Researcher: Which surface does the binder cover? The target is a mobilization protein from the Rhizobium/Agrobacterium group, possibly just one domain of it, and the design is a 70-residue minibinder.

Target: MGQRRERTIYLRVTTEEHAAIAQAAAQAKLTVVDFTRSVALSGAGAQPYYTDEDRLLLLCLREELRAEGCNLTRVLIALNRDGRFAEAPFKADLLKMQRVIAALCVELSARAKKITPQSRRD

Starting binder: MSEKEYLIALVEFFKYLYAFLDALMKGEDAKEILEKALEALKIIIEITKGTPEGDFYRAVYEELEKFLKQ

Modeller: It covers a largely hydrophobic, helical face, with target arginines toward one end and Phe85 on a loop at the other. The binder lays its first and third helices against it. Every structure and effect here comes from prediction, with no experiment behind it. Swapped residues always belong to the binder, and each variant is judged against the incumbent, the best design so far.

Researcher: What does I8K+L17V do? In the first helix, Ile8 rests on target Leu76, and Leu17 on Leu65 and Leu104.

Modeller: The pair is predicted to be deleterious. Lys8 still reaches target Leu76, but Val17 keeps only Leu65. Valine may be too short to bridge the leucines, and lysine brings charge to an oily patch; either could be responsible.

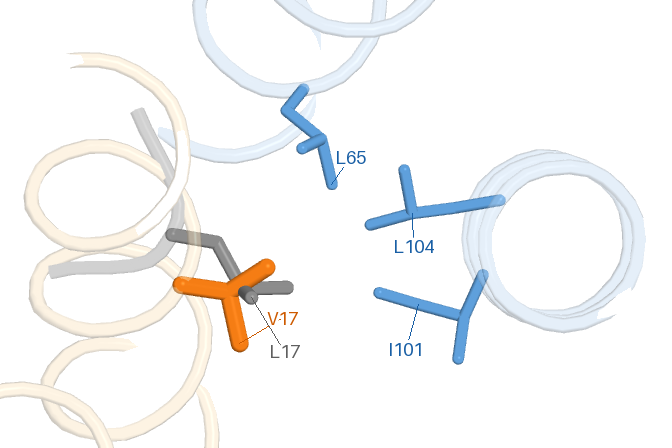
L17V beside target Leu65, Ile101 and Leu104, with the old side chain gray, the new one orange and target residues blue. Each close-up shows one of several predicted models, with close polar atoms joined by dashes; some don't hold up in repeat predictions, and the text doesn't count them.

Researcher: And E3D+Y6D? Glu3 lies against target Phe85, while Tyr6 grazes Leu94.

Modeller: This variant is predicted to be harmful. Neither aspartate holds a steady contact with the target. Short, charged side chains probably offer these nonpolar partners too little, though I cannot divide the cost between them.

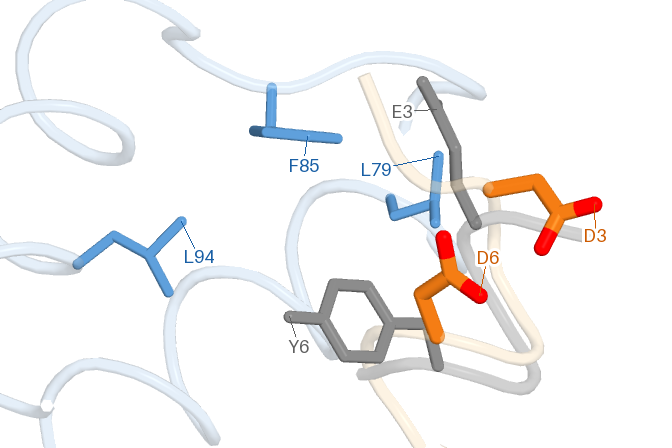
E3D and Y6D with target Leu79, Phe85 and Leu94.

Researcher: In L7Q+M25R, Leu7 starts among target Val75, Leu76, Leu79, Phe85 and Phe90. Met25 meets Leu58, Leu59 and Arg62, with a backbone hydrogen bond to Arg55. What happens?

Modeller: Together they are predicted to be strongly deleterious, and the binder has no reliable placement. Glutamine would bury a polar group in a hydrophobic pocket, and arginine would approach the target's own positive charges. Either might be enough.

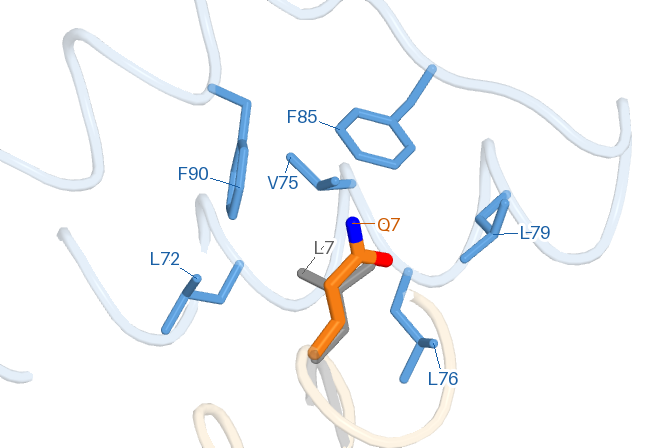
L7Q, laid onto the incumbent's pose, among target Leu72, Val75, Leu76, Leu79, Phe85 and Phe90.

Researcher: What about L17P, at the leucine spanning target Leu65 and Leu104?

Modeller: Proline is predicted to be very harmful, leaving the docking uncertain. It lacks the backbone hydrogen a helix needs, so it probably distorts the main binding helix as well as shortening this side chain's reach.

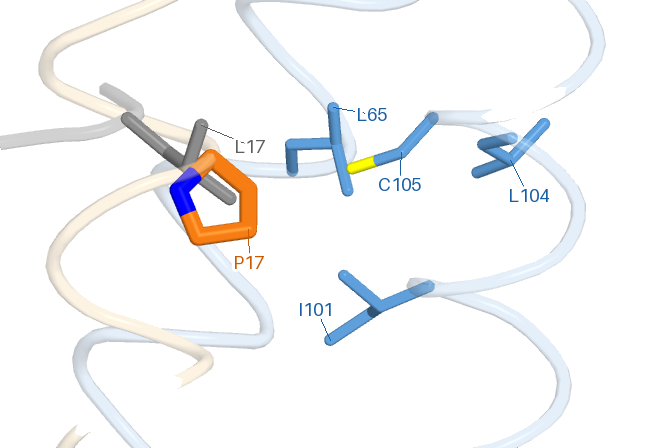
L17P near target Leu65, Ile101, Leu104 and Cys105.

Researcher: How does E3M fare, where glutamate leans on target Phe85?

Modeller: It is predicted to be neutral, so the starting design remains the incumbent. Met3 leans on the same ring. Since both side chains are long, reach may matter more here than charge.

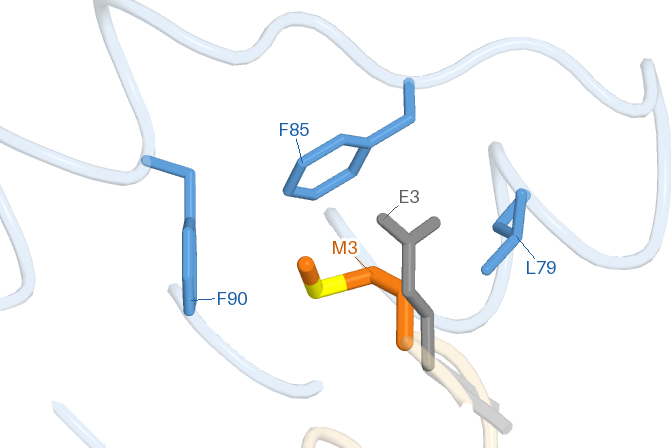
E3M with target Leu79, Phe85 and Phe90.

Researcher: Leu24, near the end of the first helix, touches target Tyr50. What does L24Y give?

Modeller: This swap is predicted to be beneficial, and the variant becomes the incumbent. Tyr24 makes a backbone hydrogen bond with target Tyr50. A large ring with a polar tip plausibly suits this boundary between loop and hydrophobic helices.

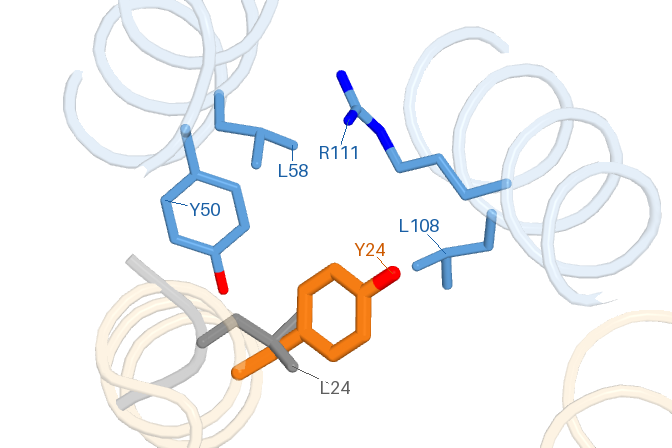
L24Y with target Tyr50, Leu58, Leu108 and Arg111.

Researcher: In the third helix, Phe56 sits against target Gln98 and Ile101. How does F56L compare?

Modeller: Leucine is predicted to be severely deleterious, and no dependable bound arrangement emerges. Hydrophobic character alone seems insufficient. The broad, flat ring may fill space that leucine cannot, or help hold the binder's helices together.

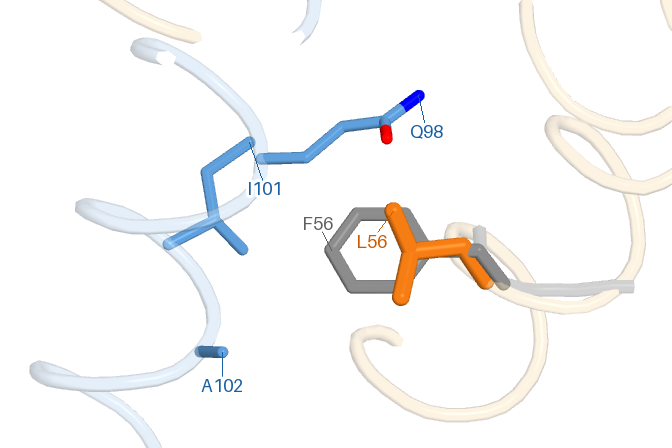
F56L, superimposed on the incumbent's pose, with target Gln98, Ile101 and Ala102.

Researcher: And Y24Q, replacing the tyrosine that hydrogen-bonds to target Tyr50?

Modeller: That is predicted to be highly harmful, with the binder's position left unresolved. Glutamine can form hydrogen bonds too, so tyrosine's advantage probably involves its bulk. Leucine, nonpolar but smaller than tyrosine, falls between them.

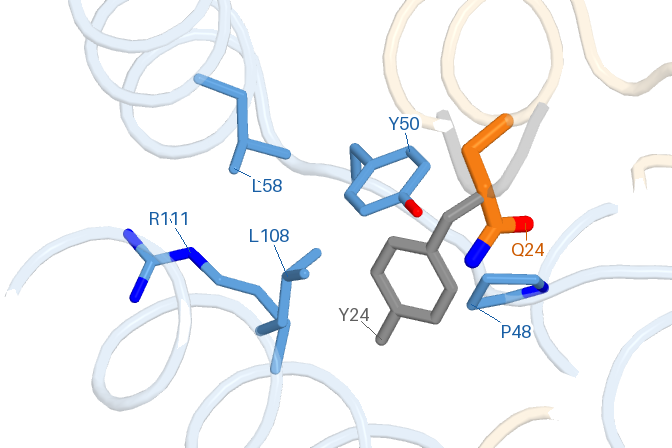
Y24Q near target Pro48, Tyr50, Leu58, Leu108 and Arg111.

Researcher: Lys4 lies along target Leu79 and hydrogen-bonds to Asn80. What comes of K4R?

Modeller: The exchange is predicted to be harmless, without any gain, and lysine stays. Arg4 preserves both interactions, presumably because it also has a long stem ending in a hydrogen-bond donor.

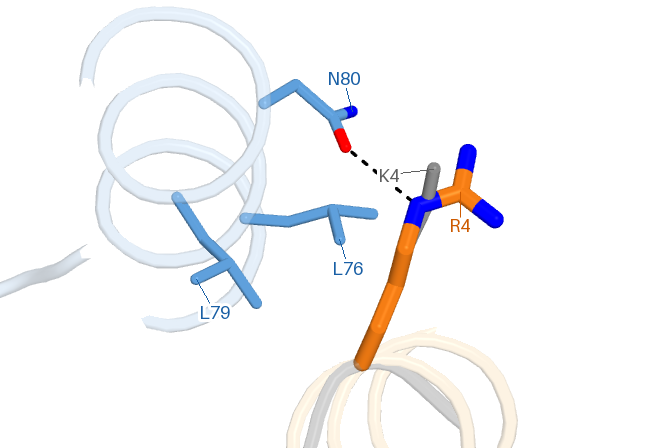
K4R with target Leu76, Leu79 and Asn80.

Researcher: What of E53D? Glu53, in the third helix, only brushes target Gln98.

Modeller: Aspartate is predicted to be helpful, and it joins Tyr24 in the new incumbent. Asp53 hydrogen-bonds to target Gln98, while binder Phe56 picks up Ala102 and Met25 engages Arg55. The shorter, less flexible side chain may hold its carboxylate in a better position for the amide.

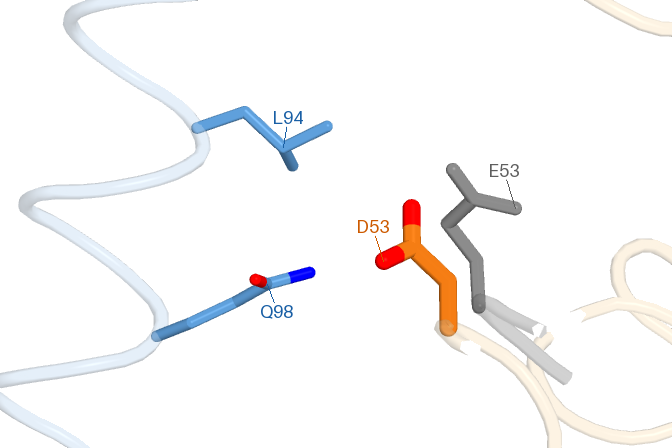
E53D with target Leu94 and Gln98.

Researcher: Now Y18T+L21M. Tyr18 covers target Arg62 and Arg66, and Leu21 nestles among Leu61, Arg62, Leu65 and Leu104.

Modeller: The combination is predicted to be strongly deleterious. Thr18 barely reaches the arginines. Met21 gains target Leu58 but loses Leu61 and Leu65, and binder Met25 lets go of Arg55. Losing the ring and altering the leucine's fit could both contribute.

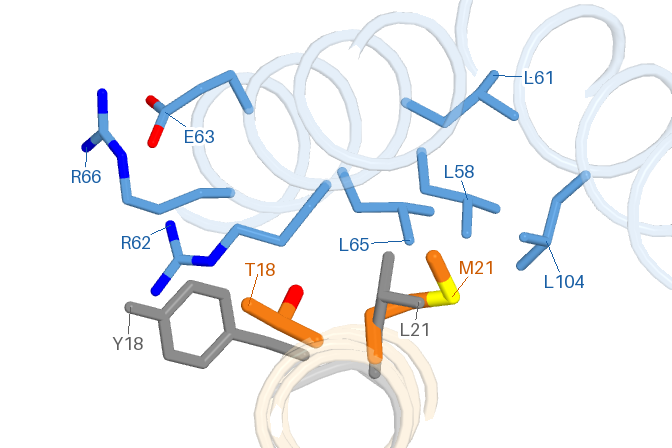
L21M and Y18T with target Leu58, Leu61, Arg62, Glu63, Leu65, Arg66 and Leu104.

Researcher: K4Y+L21I changes that same leucine, along with the lysine on target Leu79 and Asn80. What is the result?

Modeller: These swaps are predicted to be very harmful together. Tyr4 retains the lysine's partners and adds target Leu76. Ile21 gains Leu108 but, like methionine, loses Leu61 and Leu65, while binder Leu17 and Phe20 slip off Leu104 and Leu108, respectively. That suggests leucine's shape matters at position 21, although neither replacement appears alone.

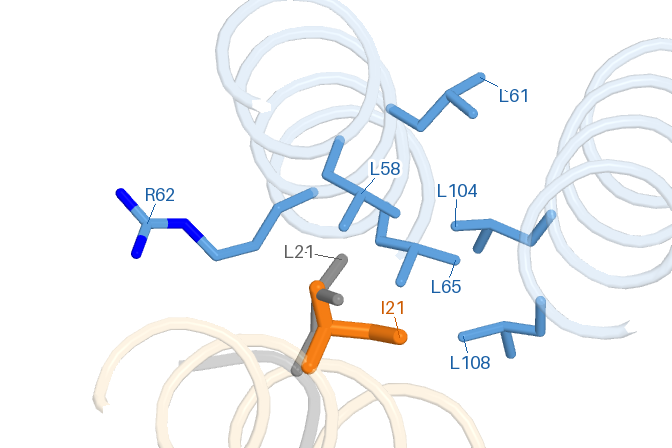
L21I with target Leu58, Leu61, Arg62, Leu65, Leu104 and Leu108.

Researcher: How about L7I+M25I? In the incumbent, Leu7 touches target Val75, Leu76 and Phe90. Met25 touches Arg55, Leu58 and Leu59, with a backbone hydrogen bond to Arg55.

Modeller: This pair is predicted to be beneficial, and both swaps enter the incumbent. Ile7 adds target Phe85. Ile25 keeps the hydrogen bond and the leucines, and packs against Arg62 instead of Arg55. Unlike glutamine and arginine, these replacements stay hydrophobic and may simply fit more snugly, but neither can take the credit alone.

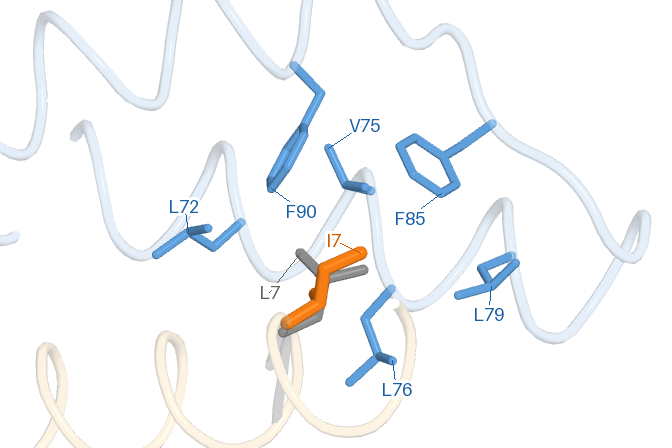
L7I among target Leu72, Val75, Leu76, Leu79, Phe85 and Phe90.

Researcher: Glu3 now rests on target Phe85 with the like charge of Glu87 nearby. What does E3M do in this setting?

Modeller: Again it is predicted to be neutral, and glutamate stays. Met3 keeps the ring contact and removes the charge pairing, so that repulsion probably costs little.

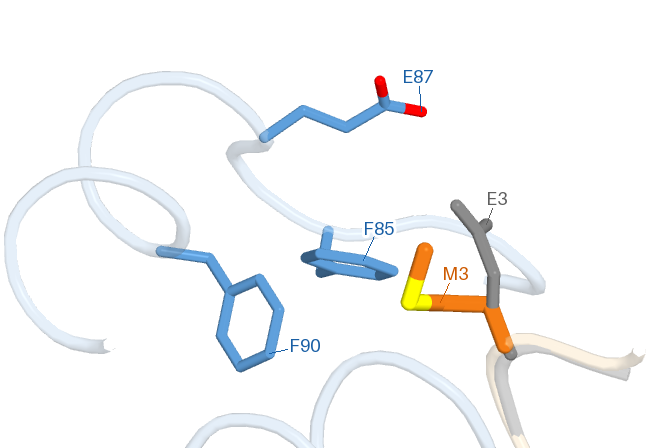
E3M with target Phe85, Glu87 and Phe90.

Researcher: And K4R here, where Lys4 touches target Leu76 as well as Leu79 and Asn80?

Modeller: It is predicted to be harmless but no improvement, and is not kept. Arg4 gives up target Leu76 while retaining Leu79 and the Asn80 hydrogen bond. The two basic residues appear interchangeable.

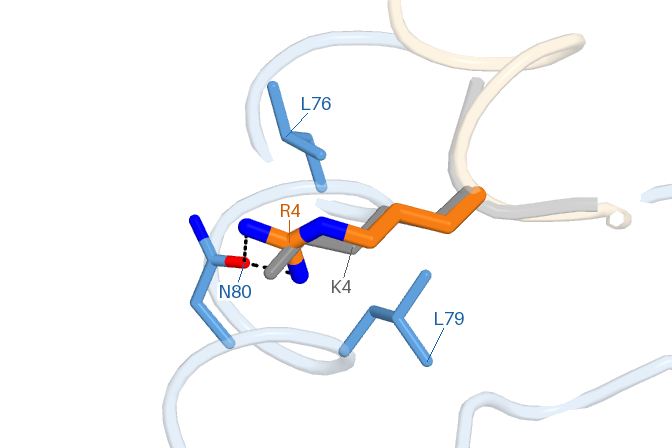
K4R beside target Leu76, Leu79 and Asn80.

Researcher: Val11 sits on target Leu72. What follows from V11I?

Modeller: The larger side chain is predicted to be neutral, so valine remains. Ile11 also reaches target Leu76, and the contacts do not explain why that brings no gain.

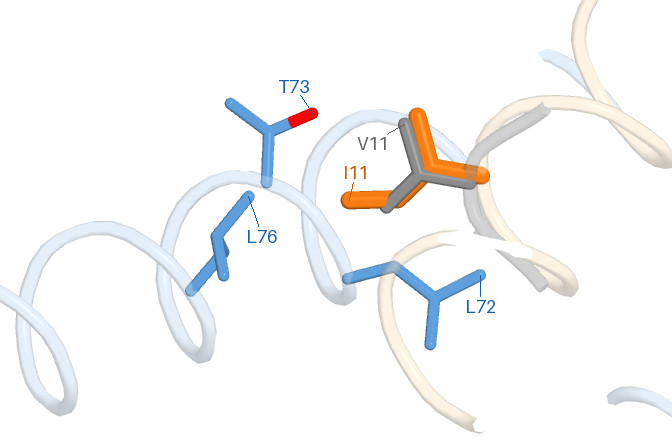
V11I with target Leu72, Thr73 and Leu76.

Researcher: Which design is best overall?

Modeller: The incumbent carrying L7I+L24Y+M25I+E53D. It is predicted to be far better than the start, with a confidently modelled interface.

Final binder: MSEKEYIIALVEFFKYLYAFLDAYIKGEDAKEILEKALEALKIIIEITKGTPDGDFYRAVYEELEKFLKQ

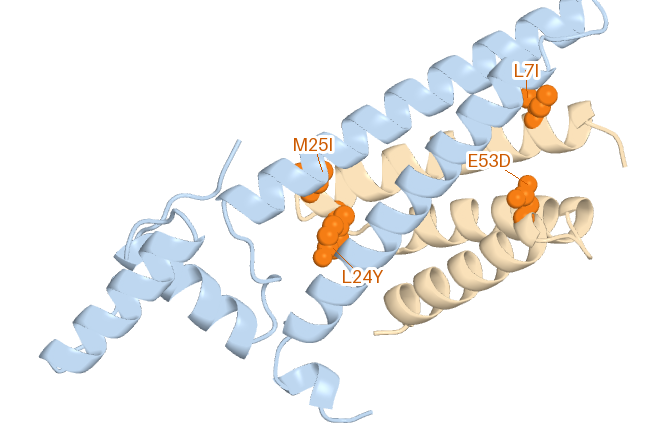
The whole final complex, with the target pale blue, the binder pale orange and side chains that differ from the start as orange spheres.

Researcher: So what does this target want from a binder?

Modeller: The predictions favor a long hydrophobic stripe on the first helix. That means an aliphatic residue at 7 for the pocket by target Phe90, leucines at 17 and 21 across Leu65 and Leu104, and a nonpolar residue such as isoleucine at 25. Much of this rests on paired swaps. Binder Phe14 also lies in the stripe, and Asp22 forms a salt bridge with target Arg62, but neither is varied.

Aromatic rings are favored at 24, by target Tyr50, at 56, on Ile101, and possibly at 18, over the arginines. Aspartate at 53 suits target Gln98. There is more freedom at 3 (glutamate or methionine), 4 (lysine or arginine) and 11 (valine or isoleucine).

The predictions argue against proline within the first helix, glutamine at 24 and leucine at 56. More tentatively, they disfavor polar or charged groups at 7 and 25, aspartates at 3 and 6, and reshaping the central leucines, even with other hydrophobic residues.